The starting design is a 66-residue minibinder that lays two helices against a GntR family regulatory protein from Comamonadaceae.

Target sequence: MSDFFYRCAPEPCAPTTAPNLQPRALYEALADRVRERILAHELRPGEPISETALMHEYGVSRTPVRETLKLLHHEGLLTARPRRGMSVRILGTQEREEAMRLHRLLQTHASAHGVAFGAQPCQSLLGRILGMTELHLRLAYGPAFEGMLQKAQGQQGR

Starting binder: QKLLSEIKTAKKILKALKKYIKALRKNGHKEEEGDELYKELYEYMDKLEEEIEEAEEEEEEFEFFQ

Here is the predicted structure of the unmutated complex.
């Protein structure tokens, strides 16, 4: 009676169809993955970025890789090195100090206007600047950044 | 008044933004043609300056009316 409840293994999935009309999704998805590795310091500040390695690791052509690196460079996460391509940007001490000062001012302002910690007004001018400074601070400090600001997040209440 | 407090806060943010831009330039991240990082930072700075000017004009009109 119960034998027909046990199915044979399903047929293998068909190969993925070729990408066509969603170029935004491919290079943006790749950028999200590479950005996460940069911010986790799996790709460390100063580390060179290989287009060929990304092509092989993610199974993509050179075009989406180049668009991905261009996007990350525009965000300030990569720097171009003469004759050596791109590498993960190093934020110097003064850059980190000024980014932190600006970030704290923006966060204090958002808290005074009733924005909860962890929620950011991404569309506002202040929210865009706040997001940019946070991105650069996460670049600089990596996983340690969360510990540096978690107590400030827990103090918002008014 | 609330508007004046917002103007003061916006000016602090503008000053901090300018210092951050200066730090980026001093540490060898030179502004180059097509550098989107500086383009975005300058866009924010210009918009913030415009908003401060507009808010100051509104504050002056309000004070004149009273």
């Amino acid at each position: 009676m119960s034998d027909f409840f046990y199915r044979c293994a399903p047929e293998p999935c068909a190969p993925t169809t070729a990408p066509n009309l969603q170029p935004r999704a491919l290079y943006e998805a790749l950028a999200d993955r590479v950005r996460e590795r940069i911010l986790a310091h799996e790709l460390r500040p100063g580390e060179p970025i290989s287009e060929t390695a990304l092509m092989h690791e993610y199974g993509v052509s050179r075009t989406p890789v180049r668009e991905t690196l261009k996007l990350l460079h525009h965000e300030g996460l990569l720097t171009a090195r003469p004759r050596r391509g791109m590498s993960v940007r190093i934020l110097g001490t003064q850059e980190r100090e000024e980014a932190m000062r600006l970030h704290r001012l923006l966060q204090t302002h958002a808290s005074a206007h009733g924005v909860a910690f962890g929620a950011q007004p991404c569309q506002s001018l202040l929210g865009r600047i706040l997001g940019m400074t946070e991105l650069h601070l996460r670049l600089a400090y990596g996983p340690a950044f969360e510990g540096m600001l978690q107590k400030a997040q827990g103090q918002q209440g008014r | 008044q609330k508007l004046l407090s917002e103007i003061k806060t916006a000016k602090k943010i503008l000053k901090a933004l300018k210092k951050y831009i200066k730090a980026l330039r001093k540490n060898g991240h030179k502004e180059e043609e097509g550098d989107e990082l500086y383009k975005e930072l300058y866009e924010y700075m210009d918009k913030l300056e415009e908003e401060i000017e507009e808010a100051e004009e509104e504050e002056e009109e309000f004070e004149f009316f009273q």

The binder's first helix runs along a helical face of the target, with T9 at target H109, I13 against target L106 and L126, and A16 and L17 against target L102. Further along, binder K19 lies beside target E98, and binder Y20 rests on target E98, A99 and L102 while hydrogen bonding to H136. On the second helix, binder E40, L41, Y44 and K47 cover the target's stretch from L125 to M132.

All structures here are predicted, and the binding outcomes are computed from them, not measured. Each trial mutates the current lead, initially the starting design, and is compared with it.

Trial 1 is A16W + E51Y, and this variant should bind the target less tightly than the current lead. The first-helix alanine touches only target L102, whereas tryptophan spreads over E98, R101 and L105 as well. Binder position 51 makes no lasting contact in either form. The indole may be too bulky here, though the mutations are not tested apart.

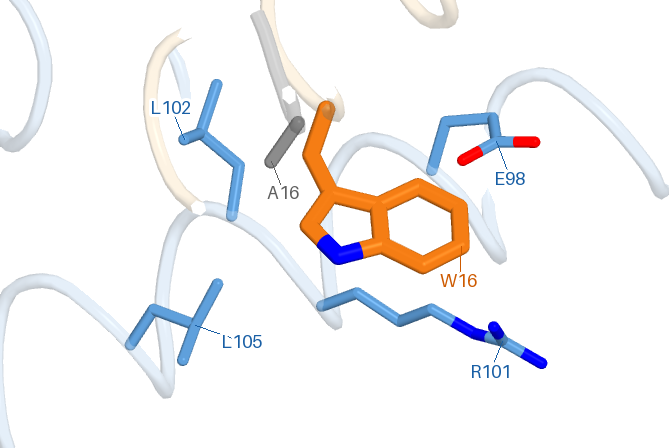
A16W beside target E98, R101, L102 and L105, with the old side chain gray, the new one orange and the target's residues blue. Dashes in these pictures mark polar contacts in a single prediction; the text counts only contacts that most of the models share.

In trial 2, with K19H + A23M in place, predicted binding is far weaker than for the current lead. The first-helix lysine lies against target E98 and the alanine against target Q94 and E95, but the variant cannot be placed reliably. Losing a positive charge near glutamate and crowding the alanine's site are both plausible causes.

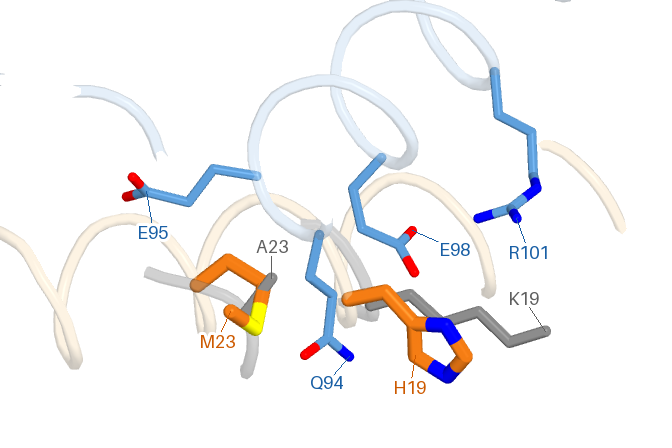
K19H and A23M with target Q94, E95, E98 and R101.

Trial 3 makes Y20A, and this binder is expected to bind far less avidly than the current lead. Alanine removes both the ring that covers target E98, A99 and L102 and the hydroxyl that can bond to H136. No dependable binding arrangement emerges, which suggests that this tyrosine anchors the first helix.

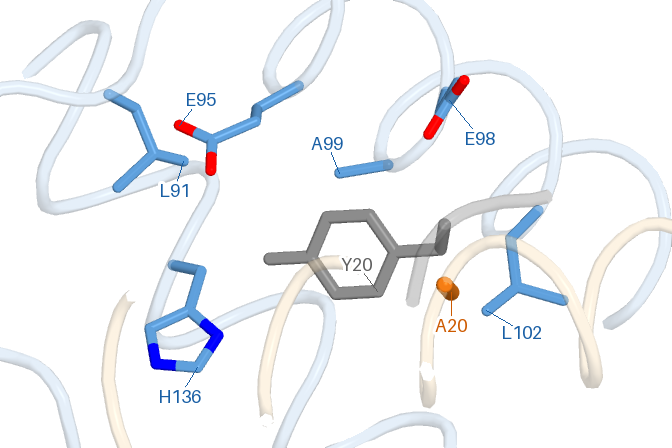
Y20A among target L91, E95, E98, A99, L102 and H136.

Trial 4 evaluates Y20K + H29D, and the computed call is strongly unfavorable. Lysine puts a flexible, charged chain in place of the tyrosine ring, while the binder's loop residue H29 only grazes target R89 to begin with. The variant's placement is uncertain. Given Y20A, losing the tyrosine could be explanation enough.

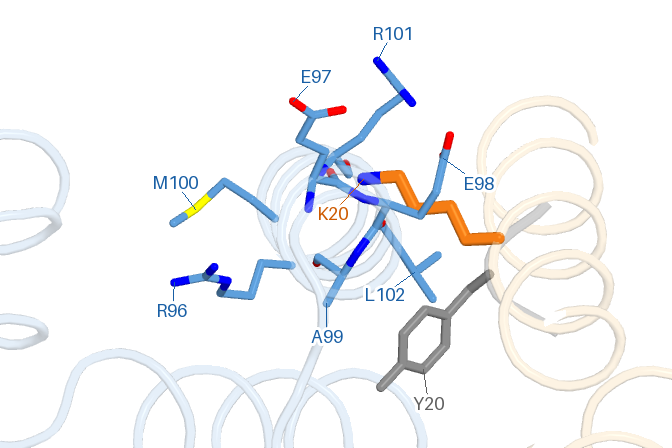
Y20K, laid onto the earlier design's pose, beside target R96 through L102.

For trial 5, Y20H + K47F, the predicted outcome against the current lead is a large loss. Histidine keeps a ring at binder position 20 but is shorter and more polar, and phenylalanine replaces a second-helix lysine touching target L125. The complex is too uncertain to read. Histidine may be a poor substitute for tyrosine, although K47F could contribute.

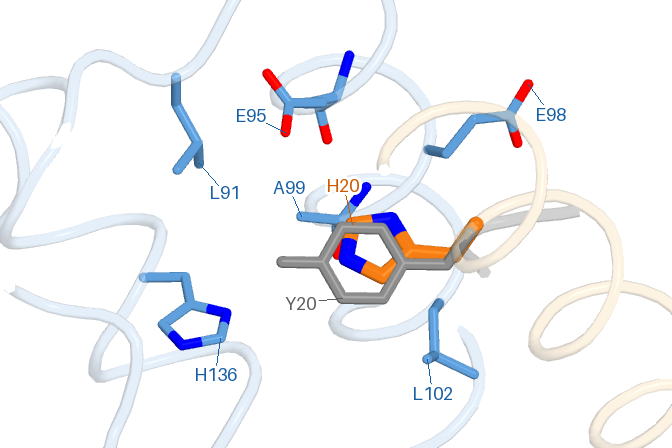
Y20H, laid onto the earlier design's pose, with target L91, E95, E98, A99, L102 and H136.

In trial 6, provided K47E is present, the binder's modelled hold on the target tightens. Glutamate keeps the lysine's contact with target L125 and adds a salt bridge to target R128, so the charge reversal plausibly suits this positive patch. The binder also shifts: its L3 meets target F4 and its A10 and L48 meet target F5, while its Y20 leaves target L102 and its Y44 leaves target L125. K47E is carried forward in the current lead.

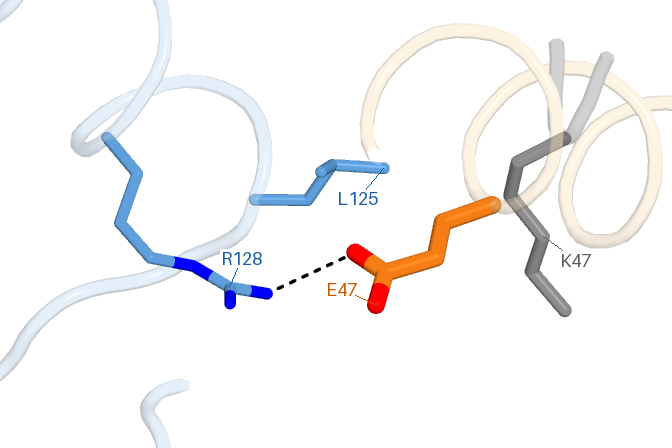
K47E with target L125 and R128.

Trial 7 is L37I, which should bind about as well as the current lead. The second-helix leucine rests on target G76, while isoleucine only brushes target H74 and R89. Binder E32 picks up a hydrogen bond to target T79 and a salt bridge to R89, perhaps offsetting the looser fit. The mutation is not kept.

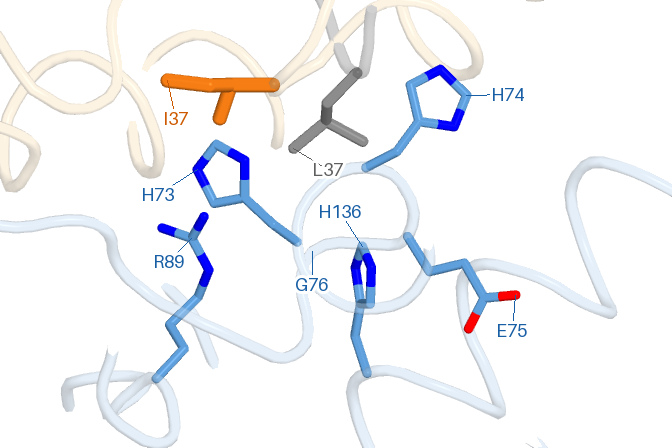
L37I near target H73, H74, E75, G76, R89 and H136.

In trial 8, with I52T + E58V in place, predicted binding is weaker than for the current lead. Both sit late in the second helix. Threonine gives up most of the isoleucine's contact with target F5, while valine touches target F4 as glutamate does. Reduced nonpolar cover of F5 may be the cost, but both new residues are also weaker helix formers.

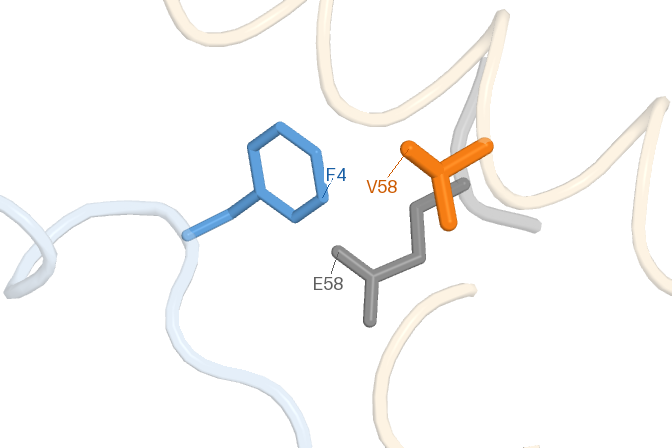
E58V beside target F4.

Trial 9 makes E51A + E54M, and this binder is expected to bind about as avidly as the current lead. Binder E51 touches target F5 and L125, and binder E54 touches target F4, but neither replacement stays in contact. These glutamates appear to contribute little, and the lead is unchanged.

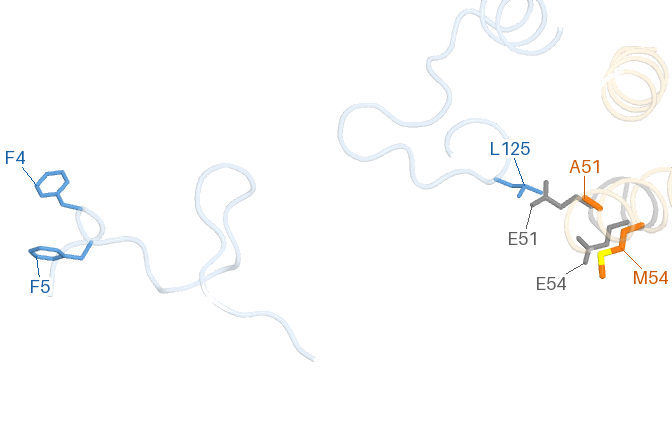
E51A and E54M with target F4, F5 and L125.

Trial 10 evaluates L17W + A23H, and the computed call is unfavorable. Tryptophan keeps the leucine's contact with target L102 and reaches I129 and M132. Histidine hydrogen bonds to target Q94 and trades the alanine's contact with E95 for E98, while binder K19 gains a salt bridge to that glutamate. Binder L3 loses target F4. The added contacts do not explain the result, though either larger side chain might strain the fit.

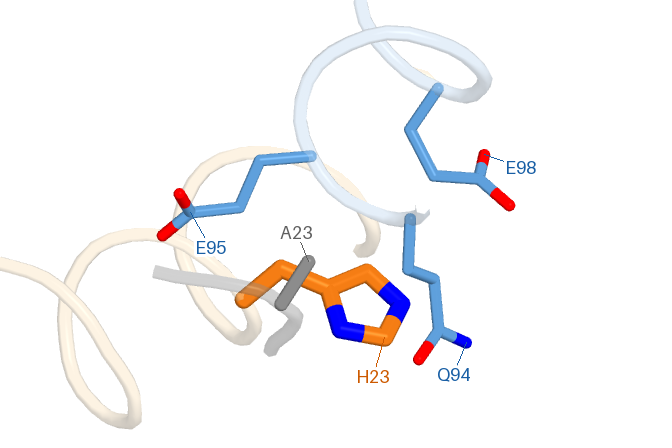
A23H with target Q94, E95 and E98.

For trial 11, E51R, the predicted outcome against the current lead is a wash. Arginine retains target F5 and L125 and reaches F4, hydrogen bonding to its backbone, but brings positive charge close to target R7 and R128. The effects may cancel, or the position may simply matter little, as trial 9 suggests. Glutamate stays.

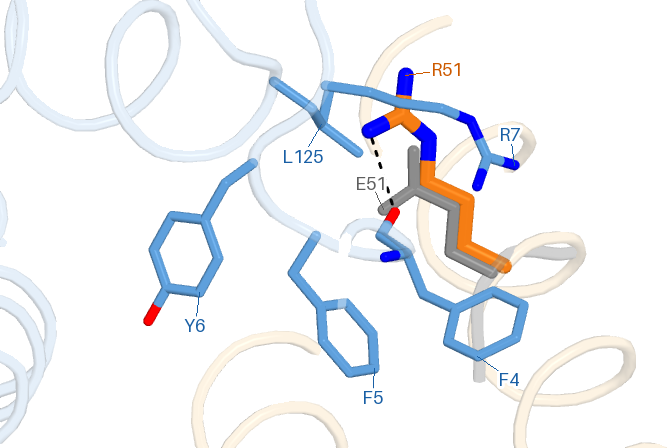
E51R with target F4, F5, Y6, R7 and L125.

In trial 12, provided G34A + E40M is present, the binder's modelled hold loosens. The loop glycine has no settled partner, whereas alanine meets target M132. Second-helix E40 only skims target H74, whereas methionine lies against target L125. These new partners come with a repositioned binder, whose L3, A10 and I13 lose target F4, F5 and L126 respectively. That disturbance of the first helix may outweigh the additions.

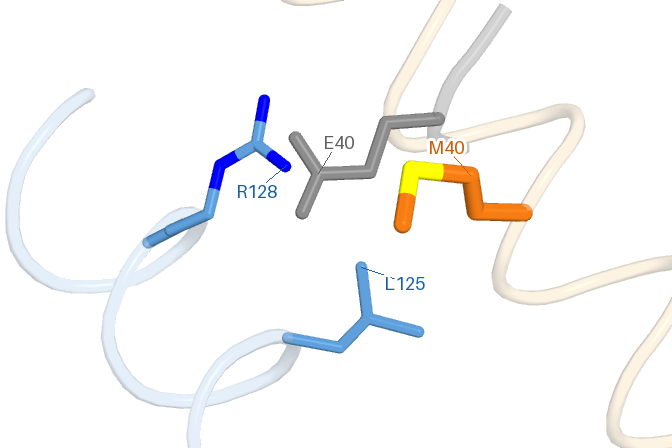
E40M with target L125 and R128, the old binder laid onto the new pose.

Trial 13 is L48F, which should bind less tightly than the current lead. On the second helix, phenylalanine keeps the leucine's contacts with target F5 and L125 and adds L126. Other contacts rearrange, with binder L3 leaving target F4 and binder Y20 exchanging target E95 for L102. The cause is not obvious, but the rigid ring may fit less comfortably than leucine.

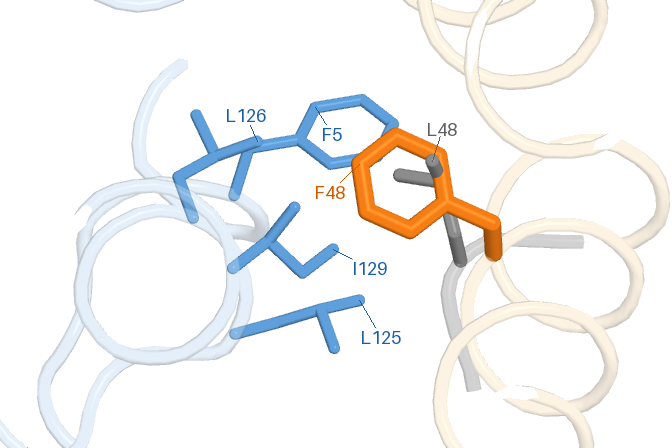
L48F among target F5, L125, L126 and I129.

In trial 14, with K12Y + I13W in place, predicted binding is far weaker than for the current lead. Binder K12 is only at the fringe of target L105, but binder I13 nestles against target L106 and L126. With both aromatics, no trustworthy complex is predicted. Tryptophan overfilling the isoleucine's site is a reasonable suspicion that this pairing cannot confirm.

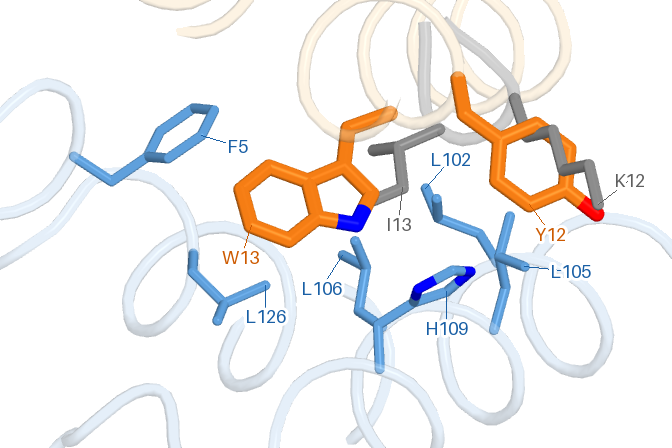
K12Y and I13W with target F5, L102, L105, L106, H109 and L126.

Trial 15 makes I7L, and this binder is expected to bind less avidly than the current lead. The first-helix isoleucine makes glancing contact with target F5, which leucine does not maintain. The binder moves, losing its L3 and A10 contacts with target F4 and F5, while its L17 and L37 meet target I129. So marginal a contact hardly explains this, and the effect may run through how the binder's helices sit together.

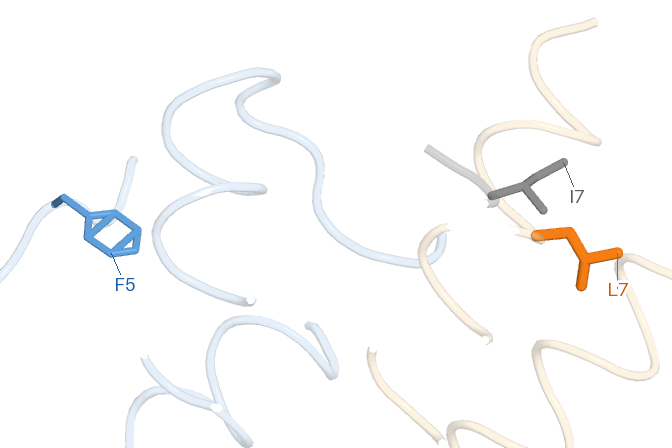
I7L near target F5.

Trial 16 evaluates E47V, and the computed call is unfavorable. Valine still touches target L125 but cannot form the salt bridge to target R128. The binder slides, and its I13 loses target L126. Since glutamate fares better than both lysine and valine, negative charge seems useful here, although valine's poor fit to a helix may also count.

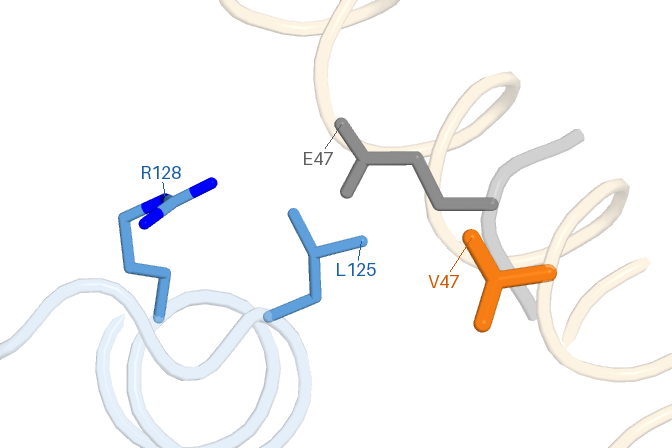
E47V with target L125 and R128.

For trial 17, Y20N, the predicted outcome against the current lead is a large loss. The tyrosine now lies across target E95, E98 and A99, still bonded to H136, and without it the binder finds no convincing position. Asparagine can form hydrogen bonds but presumably lacks the necessary reach and ring surface.

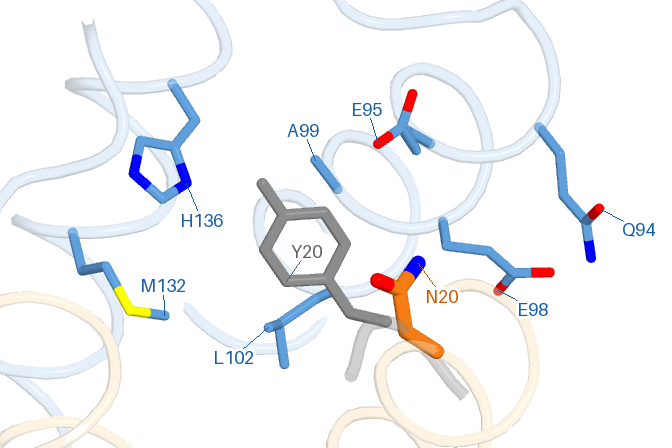
Y20N, laid onto the earlier design's pose, with target Q94, E95, E98, A99, L102, M132 and H136.

In trial 18, provided T9S + K19R is present, the binder's modelled hold tightens. Serine keeps the threonine's contact with target H109 and adds a hydrogen bond. Arginine turns the lysine's contact with target E98 into a salt bridge, despite target R101 nearby. Binder E6 and A10 gain target F117 and binder Y20 regains target L102, while binder L3, A10 and L48 let go of target F4 and F5. Either new polar link could help, and both mutations join the current lead.

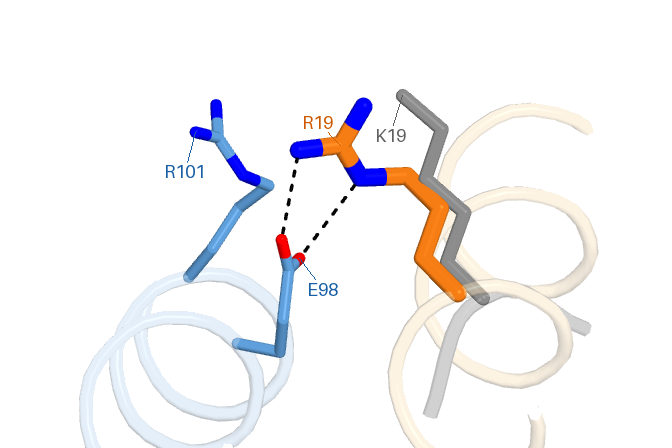
K19R with target E98 and R101.

Trial 19 is E33G + E47F, which should bind less tightly than the current lead. Loop residue E33 touches target T79 and forms a backbone hydrogen bond with target A80, whereas glycine makes a backbone bond to target H73 instead. Phenylalanine touches target L125, as E47 does in this lead. The binder shifts, and its E6, S9 and I13 lose target H113, H109 and L126 respectively. A looser loop or the lost charge at position 47 could be responsible.

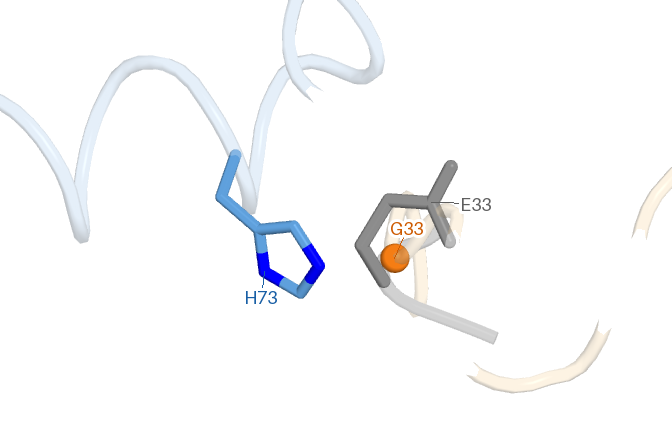
E33G near target H73, the old binder laid onto the new pose.

The best design overall comes from trial 18 and carries T9S + K19R + K47E. It is predicted to bind far better than the start, with a confidently modelled interface.

Final binder: QKLLSEIKSAKKILKALKRYIKALRKNGHKEEEGDELYKELYEYMDELEEEIEEAEEEEEEFEFFQ

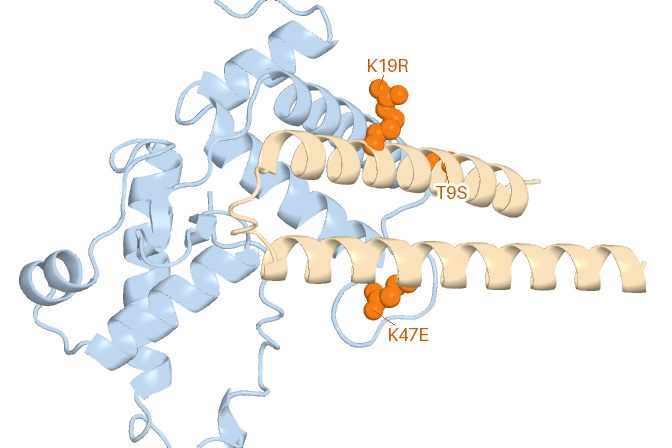
The final complex, with the target pale blue, the binder pale orange and the side chains that differ from the start as orange spheres.

The predictions favor tyrosine at binder position 20 above all, with its ring over target E95, E98, A99 and L102 and a hydrogen bond to H136. Every variant replacing it fares far worse. Around it, they favor modest nonpolar side chains: binder I13 against target L105, L106 and L126, A16 and L17 against target L102, and A23 beside target Q94 and E95. On the second helix, binder L48 meets target F117, L125 and L126, while binder L41 and Y44, neither of them varied, cover target M132 and, for Y44, L125 to I129.

Among polar residues, the predictions favor serine at binder position 9 near target H109 together with arginine at 19 near target E98. They also favor glutamate at binder position 47, although its salt bridge to target R128 is absent from the final model. Binder positions 51 and 54 appear tolerant, and contacts with target F4 and F5 seem dispensable in a design that engages F117.

The main thing to avoid, besides losing Y20, is added bulk at the close-fitting sites. Variants with larger residues at binder positions 13, 16, 17, 23 or 48 are all predicted to bind less well, even where they touch more of the target, though only L48F is tested alone.